# Editing a minibinder against an OmpH family protein

The target, an OmpH family outer membrane protein from Undibacterium: MNVSRFIRNVVFCVGGLSSAGFASAQDIRVAFFNSDRVMKESGALKVAEAKIDSEFAKQKKELQDISVKIKTLADRLDRESASLSDAERLRRQRELTDLDQDFKRKQRIYNEDFNLRRNEEVDAFIEKARKTIRQIAEQEKYDIVVQDAVYYNARVDITDKVLKALTK

The starting binder, a 78-residue minibinder: MSEHLSSSTKKRALEVLLRKAEEYGIPAEAFREEIVEEAIEELREEGYSEEELEDIEELLQESVANLIYVRAYLKFWA

The two are predicted to dock like this:
């Protein structure tokens, strides 16, 4: 059953016998919000990203330094390999292998911890946004709030209200 | 087509992008082009047309610098 059919049916029934009595049964109040705008314009995810970057700055620097070292040694080996003895090529290849293993171990730990922190911050933002939307809907008597619609009229769009409440 | 990418196509493309970026970890910022290229190749193997992939690539190039937004998008629509 869609909203327009429900509205017509209620009005028809009321208008037959008790036309004055049932205004509260006549309308379903629907709101829309643009989740992309809420995510991008609230600023909260940008602040969260900066916080996480600060928390992991040392680990990031260490991994970047190892990555640069690996690339430098690999490039040098490529340039010099024809002039090196077999023993020296093998020694340098073992050095690269050891460094790559150390990098991969540290990278795995870093990736797990960084992704956990990112997920925590995203979850906190989503929870706050959903709570804010619920509060607006309860205050303004919306029955449904949708975030995906083929069409919506600007009068049902609560995106700016959500943004104002989130940035308070 | 980028204006007309379906929600399911956009979601799948961003899922692949995020996974590729997370596999790179540090220094993902230095490898954004490679991350996008690897994501596109995986999506091509999944059967997306070259016309779709052109629109997807534009989306991914814009998204790879903003992975926290990608994660939020995927969670909000989950």
């Amino acid at each position: 059953m869609n909203v327009s059919r429900f509205i017509r049916n209620v009005v028809f029934c009321v208008g037959g016998l008790s036309s004055a009595g049932f205004a509260s049964a006549q309308d379903i109040r629907v709101a829309f919000f643009n989740s992309d705008r809420v995510m991008k314009e609230s600023g909260a995810l940008k602040v969260a990203e900066a916080k996480i970057d600060s928390e992991f700055a040392k680990q990031k620097k260490e991994l970047q330094d190892i990555s640069v070292k690996i690339k430098t040694l690999a490039d040098r080996l490529d340039r010099e390999s024809a002039s090196l003895s077999d023993a020296e090529r093998l020694r340098r290849q073992r050095e690269l292998t050891d460094l790559d293993q150390d990098f991969k171990r540290k990278q795995r730990i870093y990736n797990e911890d960084f992704n956990l922190r990112r997920n925590e911050e995203v979850d906190a933002f989503i929870e706050k946004a959903r709570k804010t939307i619920r509060q607006i809907a309860e205050q303004e008597k919306y029955d449904i709030v949708v975030q995906d619609a083929v069409y919506y009229n600007a009068r049902v769009d609560i995106t700016d209200k959500v943004l104002k409440a989130l940035t308070k | 087509m980028s204006e007309h990418l379906s929600s399911s196509t956009k979601k799948r493309a961003l899922e692949v992008l995020l996974r590729k970026a997370e596999e790179y970890g540090i220094p993902a910022e230095a490898f954004r082009e490679e991350i996008v290229e690897e994501a596109i190749e995986e999506l091509r193997e999944e059967g997306y047309s070259e016309e779709e992939l052109e629109d997807i690539e534009e989306l991914l190039q814009e998204s790879v610098a903003n992975l926290i937004y990608v994660r939020a998008y995927l969670k909000f629509w989950a």

The site is mostly helical. The binder's fourth helix lies across hydrophobic target residues, including Phe33, Met39, Leu45, Val122 and Ile126, with charged ones such as Lys40, Glu49, Arg118 and Asp123 alongside. The end of its first helix and the following loop reach target Leu63, Gln107 and Tyr110.

All structures here are computed, so every effect on binding is a prediction rather than a measurement. Each mutant is made from, and compared with, the best design so far, called the baseline.

## 1. A72M and Y73D

Are A72M and Y73D predicted to favour binding or disfavour it? They strongly disfavour it, and the baseline stays.

Binder Ala72 rests against target Met39 and Val122, and binder Tyr73 also touches Met39. The mutant cannot be placed reliably, so its contacts are unknown. Methionine may crowd a tight space, or aspartate may bring charge to a greasy surface, but the two effects cannot be separated.

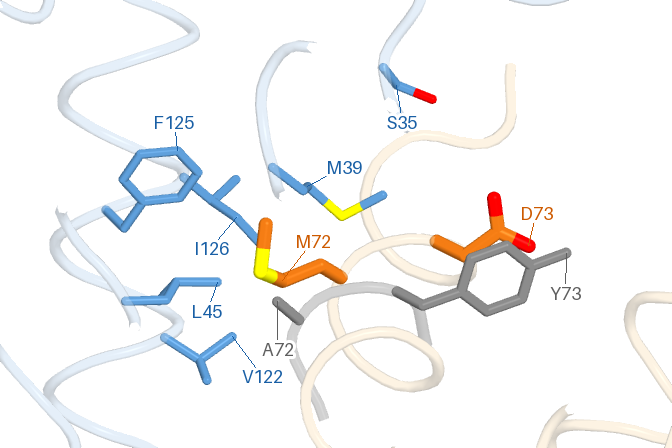
A72M and Y73D near target Met39, Leu45, Val122 and Phe125, with old side chains gray, new ones orange and target residues blue. These views use one predicted model apiece and draw its polar contacts as dashes; only those that persist from model to model count as bonds in the text.

## 2. P27E

Relative to the baseline, would P27E be expected to raise or lower binding? Lower it, and by a lot, so the edit is dropped.

Binder Pro27, in the loop, only grazes target Gln64 and Phe103. With glutamate there, no convincing complex emerges. Proline restricts the backbone, so replacing it could alter this design's loop, but such faint contacts do not explain the loss.

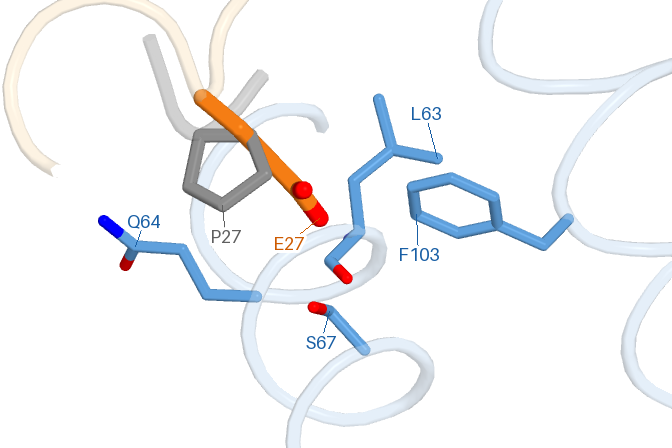
P27E, with the mutant laid onto the baseline's pose, near target Leu63, Gln64, Ser67 and Phe103.

## 3. I68Y and R71A

Is the mutant with I68Y and R71A predicted to strengthen or weaken binding? It is predicted to strengthen it greatly, and it becomes the baseline.

Binder Ile68 lies against target Leu45, Ala48, Glu49 and Arg118. Tyrosine keeps Glu49 and Arg118 and reaches Ile52. Binder Arg71 touches target Arg118, Asn119 and Val122, hydrogen bonding to Asn119, whereas alanine keeps only Val122. Nearby, binder Tyr69 gives up target Leu45 and gains a hydrogen bond to Asp36, while binder Ala72 shifts from Val122 to Phe125.

An aromatic ring offers a broad face to long target side chains, and removing Arg71 may relieve repulsion from Arg118. Either or both could matter.

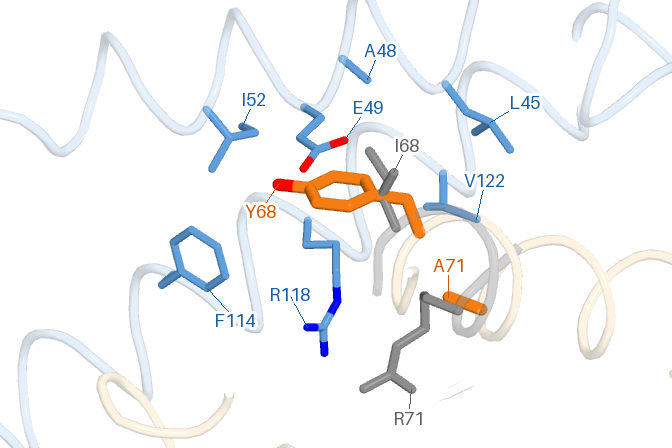
I68Y and R71A near target Glu49, Ile52, Arg118 and Val122.

## 4. E22N and G25R

Do E22N and G25R favour binding in the model, or disfavour it? Neither, it seems, and the baseline stands.

Binder Glu22 touches target Asn115 and forms a salt bridge with Arg118. Asparagine hydrogen bonds to Arg118 instead and adds a backbone bond to Asn115. Binder Gly25 hardly meets target Asn111, while arginine reaches Gln107, and binder Tyr24 gains a backbone bond to Asn111. These polar gains may simply offset the lost charge pair.

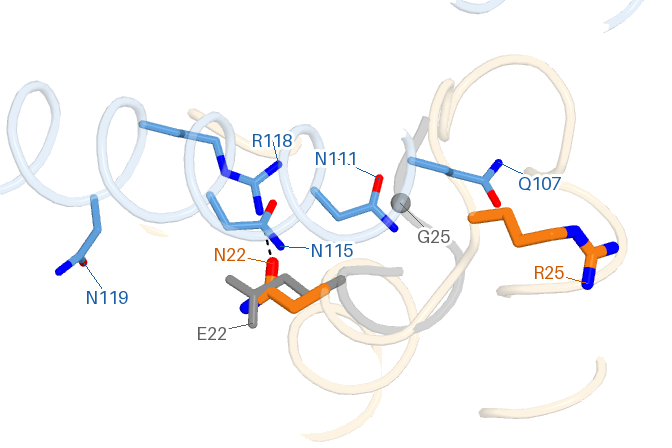
E22N and G25R near target Gln107, Asn111, Asn115 and Arg118.

## 5. Y69R and A72S

Would Y69R and A72S be expected to raise or lower binding relative to the baseline? Lower it sharply, most likely, so neither is kept.

Binder Tyr69 hydrogen bonds to target Asp36 and covers Met39 and Lys40. Arginine keeps the latter pair but loses Asp36, despite their opposite charges. Binder Ala72 fits against target Met39, Leu45 and Phe125, which serine only brushes. Binder Phe76 also loses Ser35 and its backbone bond to Gln147. A positive charge beside Lys40 and a hydroxyl in a hydrophobic patch are both plausible costs.

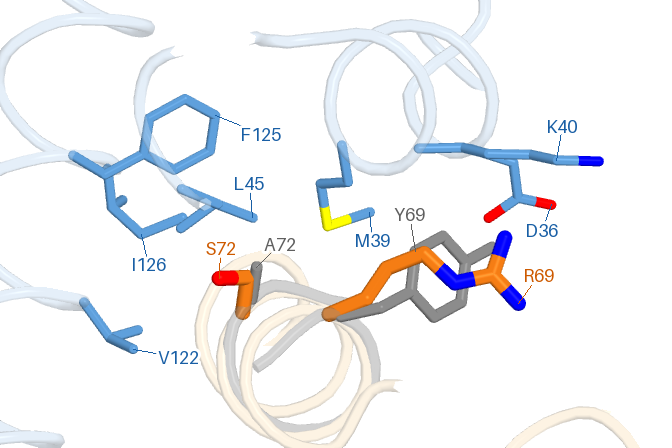
Y69R and A72S near target Asp36, Met39, Lys40, Leu45 and Phe125.

## 6. G25A and Y69W

Is the G25A, Y69W mutant predicted to bind more strongly or more weakly? Much more weakly, and it is set aside.

Alanine at binder position 25 presses on target Asn111, which glycine hardly touches, and binder Ile26 loses its backbone bond to that residue. Trp69 keeps tyrosine's hydrogen bond to target Asp36 and its contacts with Met39 and Lys40, but binder Ala72 leaves Phe125. The larger ring may displace the helix, though the loop edit could contribute.

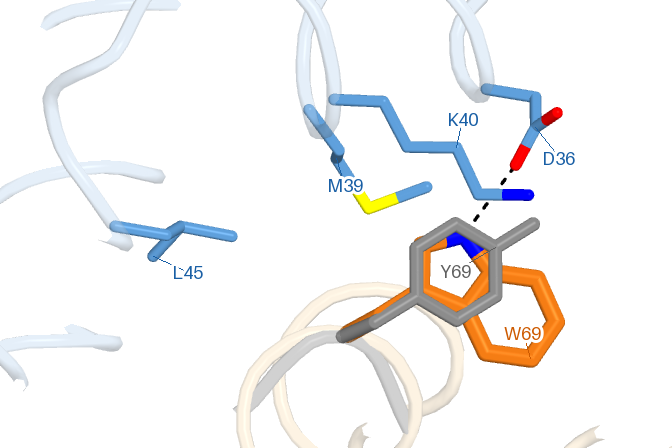
Y69W near target Asp36, Met39, Lys40 and Leu45.

## 7. I26S and F76W

Should I26S and F76W favour binding or disfavour it? The prediction is heavily against them, leaving the baseline in place.

Binder Ile26 rests on target Tyr110. Binder Phe76 sits among target Phe33, Ser35, Met39, Ile126 and Ala129, with a backbone bond to Gln147. The mutant has no trustworthy pose. Serine removes hydrophobic surface and tryptophan may overfill a pocket, but which matters more is unknown.

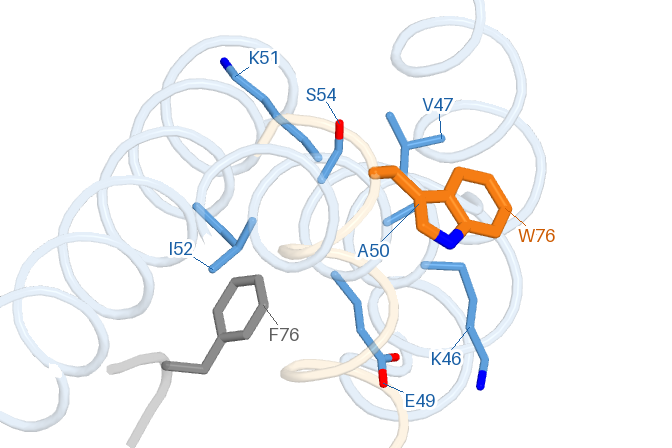
F76W, with the mutant laid onto the baseline's pose, near target Lys46, Glu49, Lys51 and Ile52.

## 8. K75R and F76I

Against the baseline, would K75R and F76I be expected to raise or lower binding? Lower it substantially, so both are discarded.

Arg75 preserves binder Lys75's salt bridge with target Asp123, but touches Asn119 in place of Ile126 and loses a backbone bond to Arg130. Of Phe76's partners, Ile76 retains only Ile126. Binder Ala72 and Trp77 also lose target Phe125 and Asp148, respectively. Isoleucine is probably too short to replace the ring, although K75R is not tested separately.

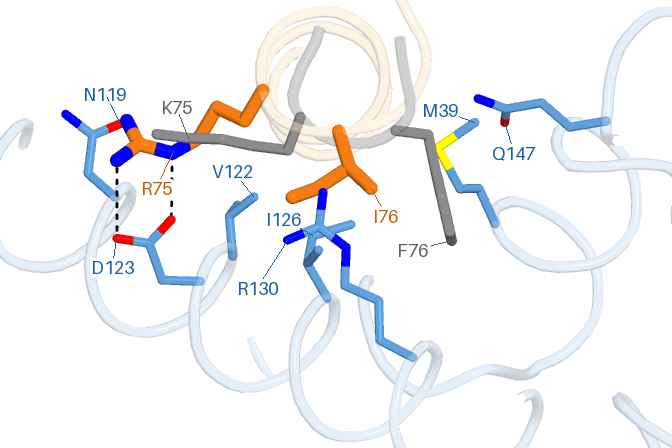
K75R and F76I near target Met39, Asp123, Ile126, Arg130 and Gln147.

## 9. K11I

Is the K11I mutant predicted to strengthen or weaken binding? It is predicted to strengthen it, and it is the new baseline.

Neither lysine nor isoleucine at this position in the binder's first helix makes a lasting target contact. Elsewhere, binder Glu22 gains a backbone bond to target Asn115, binder Ile26 reaches Lys60, and binder Trp77 hydrogen bonds to Ser35, while binder Phe76 loses Ala129. The effect appears indirect, perhaps through the binder's own packing.

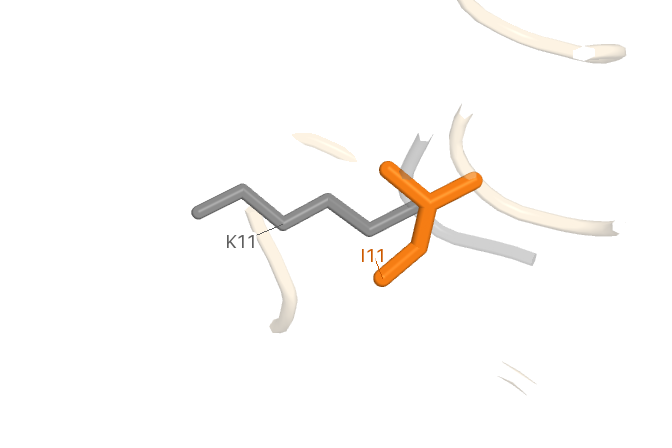
K11I, with no target residue close enough to be drawn.

## 10. L18F

Does L18F favour or disfavour predicted binding? Apparently neither, so Leu18 remains.

Binder Leu18 just brushes target Arg118, and phenylalanine settles against it. Binder Lys75 gains a hydrogen bond to target Asn119, but binder Glu22 loses its salt bridge with Arg118 and binder Ile26 leaves Lys60. Aromatic rings suit arginine, yet here one interaction seems to replace another.

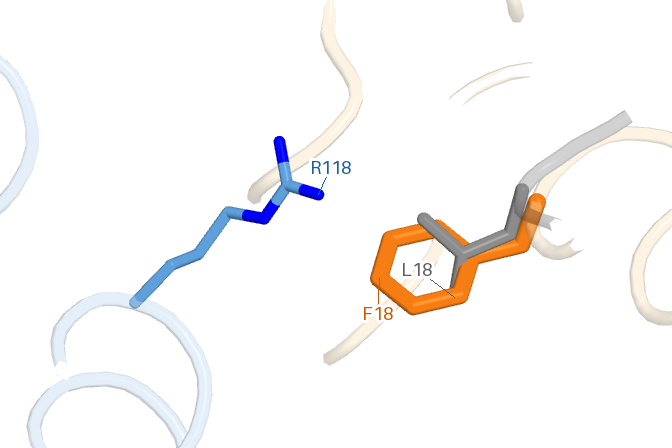
L18F beside target Arg118.

## 11. E29Q and Y69R

Relative to the baseline, would E29Q and Y69R be expected to raise or lower binding? Lower it markedly, and the baseline is retained.

Binder Glu29 by now only skims target Lys60, and glutamine has no steady partner. Arg69 gives up tyrosine's contacts with target Asp36 and Met39, keeping Lys40 and approaching the like charge of Lys46. Binder Trp77 loses its bond to Ser35. Both mutants containing Arg69 fare badly, which suggests a poor fit beside these lysines, though neither isolates it.

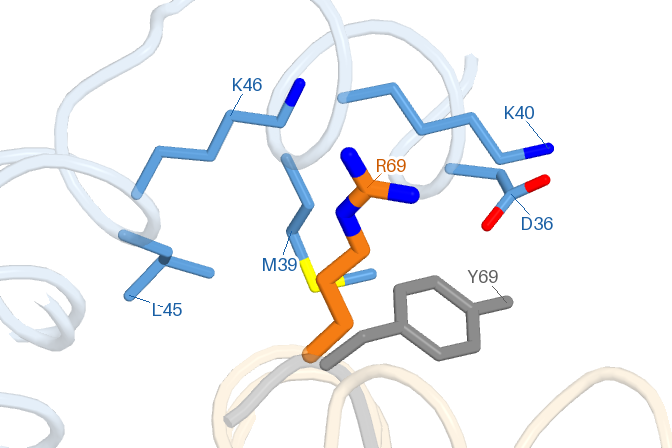
Y69R near target Asp36, Met39, Lys40 and Lys46.

## 12. Y68P

Is the Y68P mutant predicted to bind more tightly or less? Far less tightly, so tyrosine stays.

Binder Tyr68 spans target Ala48, Glu49, Ile52 and Arg118, whereas proline reaches only Glu49. Binder Ala72 loses target Phe125, and backbone bonds from binder Glu22 to Asn115 and from binder Lys75 to Arg130 disappear. Proline is small and lacks the amide hydrogen a helix uses, so it probably costs both packing and helical geometry.

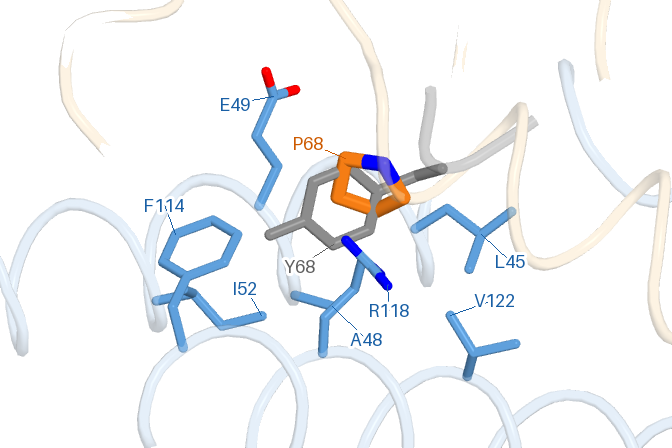
Y68P near target Ala48, Glu49, Ile52 and Arg118.

## 13. E22D and P27E

Are E22D and P27E predicted to favour binding or disfavour it? They favour it, and both enter the baseline.

Binder Asp22 keeps glutamate's contacts with target Asn115 and its salt bridge with Arg118. Binder Pro27 only grazes target Asn111, while Glu27 hydrogen bonds to Gln107. That bond may help, but the edits arrive together. P27E alone fares very badly in the starting design, so its effect appears to depend on the surrounding sequence and pose.

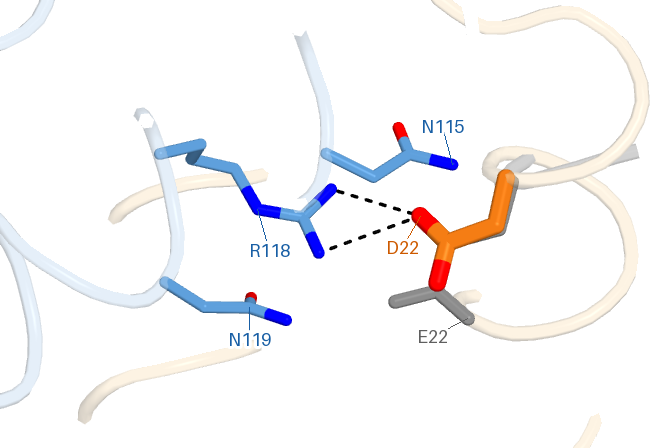
E22D near target Asn115, Arg118 and Asn119.

## 14. D22E and E27A

Would D22E and E27A be expected to raise or lower binding from the baseline? Neither; they would likely leave it unchanged, and they are not adopted.

Binder Glu22 reproduces aspartate's contacts with target Asn115 and Arg118, while binder Ala27 loses the bond to Gln107. Neither the shorter acid nor that bond therefore seems essential. The previous gain may owe something to removing proline, which these contacts cannot confirm.

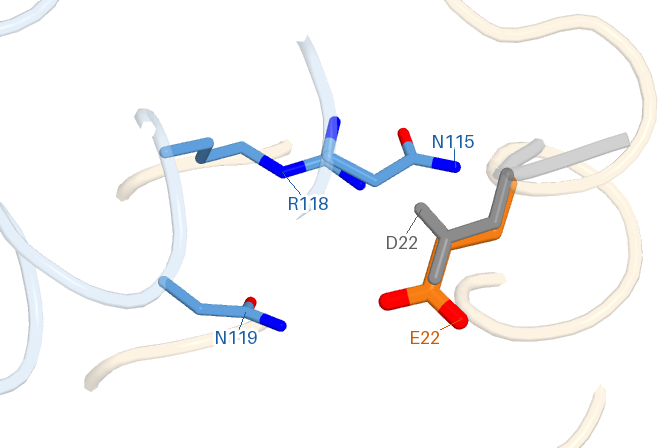
D22E near target Asn115, Arg118 and Asn119.

## 15. I11R and Y68P

Is the mutant with I11R and Y68P predicted to strengthen or weaken binding? It is predicted to weaken it severely, and the baseline holds.

Binder Arg11, like isoleucine, has no steady target contact. Pro68 touches target Leu45, Glu49 and Arg118 but loses tyrosine's Ala48 and Ile52. Binder Ala72 again leaves target Phe125, and binder Trp77 loses its bond to Ser35. Y68P is very costly alone in an earlier baseline, so it could account for this result, leaving the effect of I11R unclear.

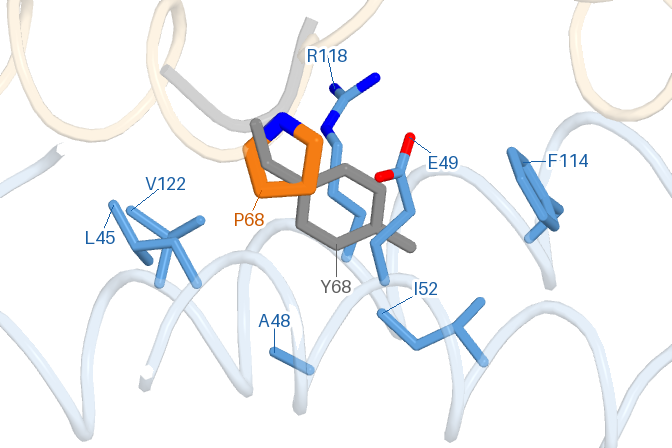
Y68P near target Leu45, Glu49, Ile52 and Arg118.

## 16. Y68F and F76L

Do Y68F and F76L favour or disfavour binding in the prediction? They disfavour it strongly, and neither is carried forward.

Binder Phe68 keeps all of tyrosine's partners. Binder Leu76 holds target Met39, Ile126 and the backbone bond to Gln147, but loses Phe33 and Ser35, and binder Ala72 leaves Phe125. The contacts point to an underfilled pocket at position 76, although a role for Tyr68's hydroxyl is not excluded.

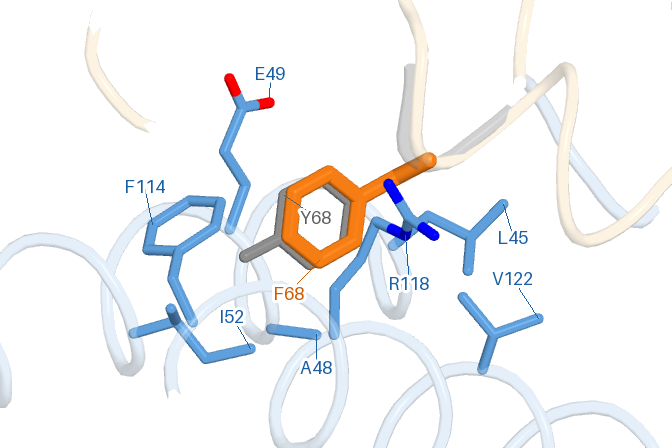
Y68F near target Ala48, Glu49, Ile52 and Arg118.

## What this target wants from a binder

The best design is mutant 13, which carries K11I, E22D, P27E, I68Y and R71A. Its modelled interface is confident, and it is predicted to bind far better than the start.

Its sequence: MSEHLSSSTKIRALEVLLRKADEYGIEAEAFREEIVEEAIEELREEGYSEEELEDIEELLQESVANLYYVAAYLKFWA

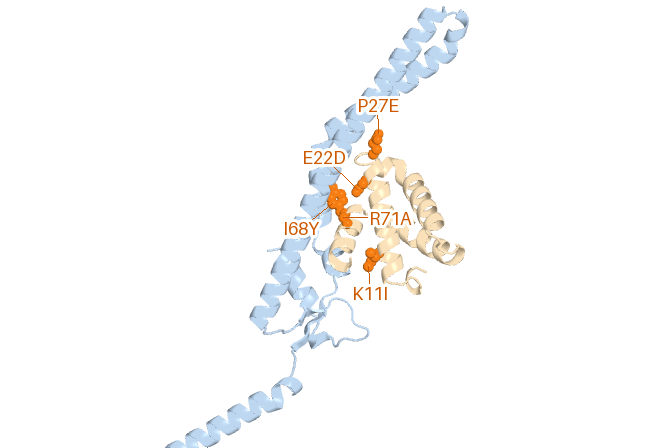
The final complex, with the target pale blue, the binder pale orange and side chains that differ from the start as orange spheres.

The predictions favor an interface carried by the binder's fourth helix, although many positions are tested only in pairs. They favor Tyr68 across target Ile52 and Arg118, Tyr69 bonding to Asp36, and Phe76 against Phe33, Met39 and Ile126. Between these rings, small alanines at 71 and 72 meet target Val122 and Phe125, and loss of the Phe125 contact repeatedly accompanies weaker predicted binding. Binder Tyr73 covers target Met39, Lys75 pairs with Asp123, and Trp77 bonds to Ser35.

At the other end of the site, either acid at binder position 22 pairs with target Arg118, and hydrophobic Ile26 rests against Phe56 and Phe114. Position 27 accepts glutamate or alanine in the later designs. Isoleucine is favored over lysine at 11, even away from the interface.

The clearest thing to avoid is proline at 68. The predictions also argue, less directly, against arginine or tryptophan at 69, bulk or polarity at 72, aspartate at 73, serine at 26, and replacing Phe76 with either a larger ring or an aliphatic side chain.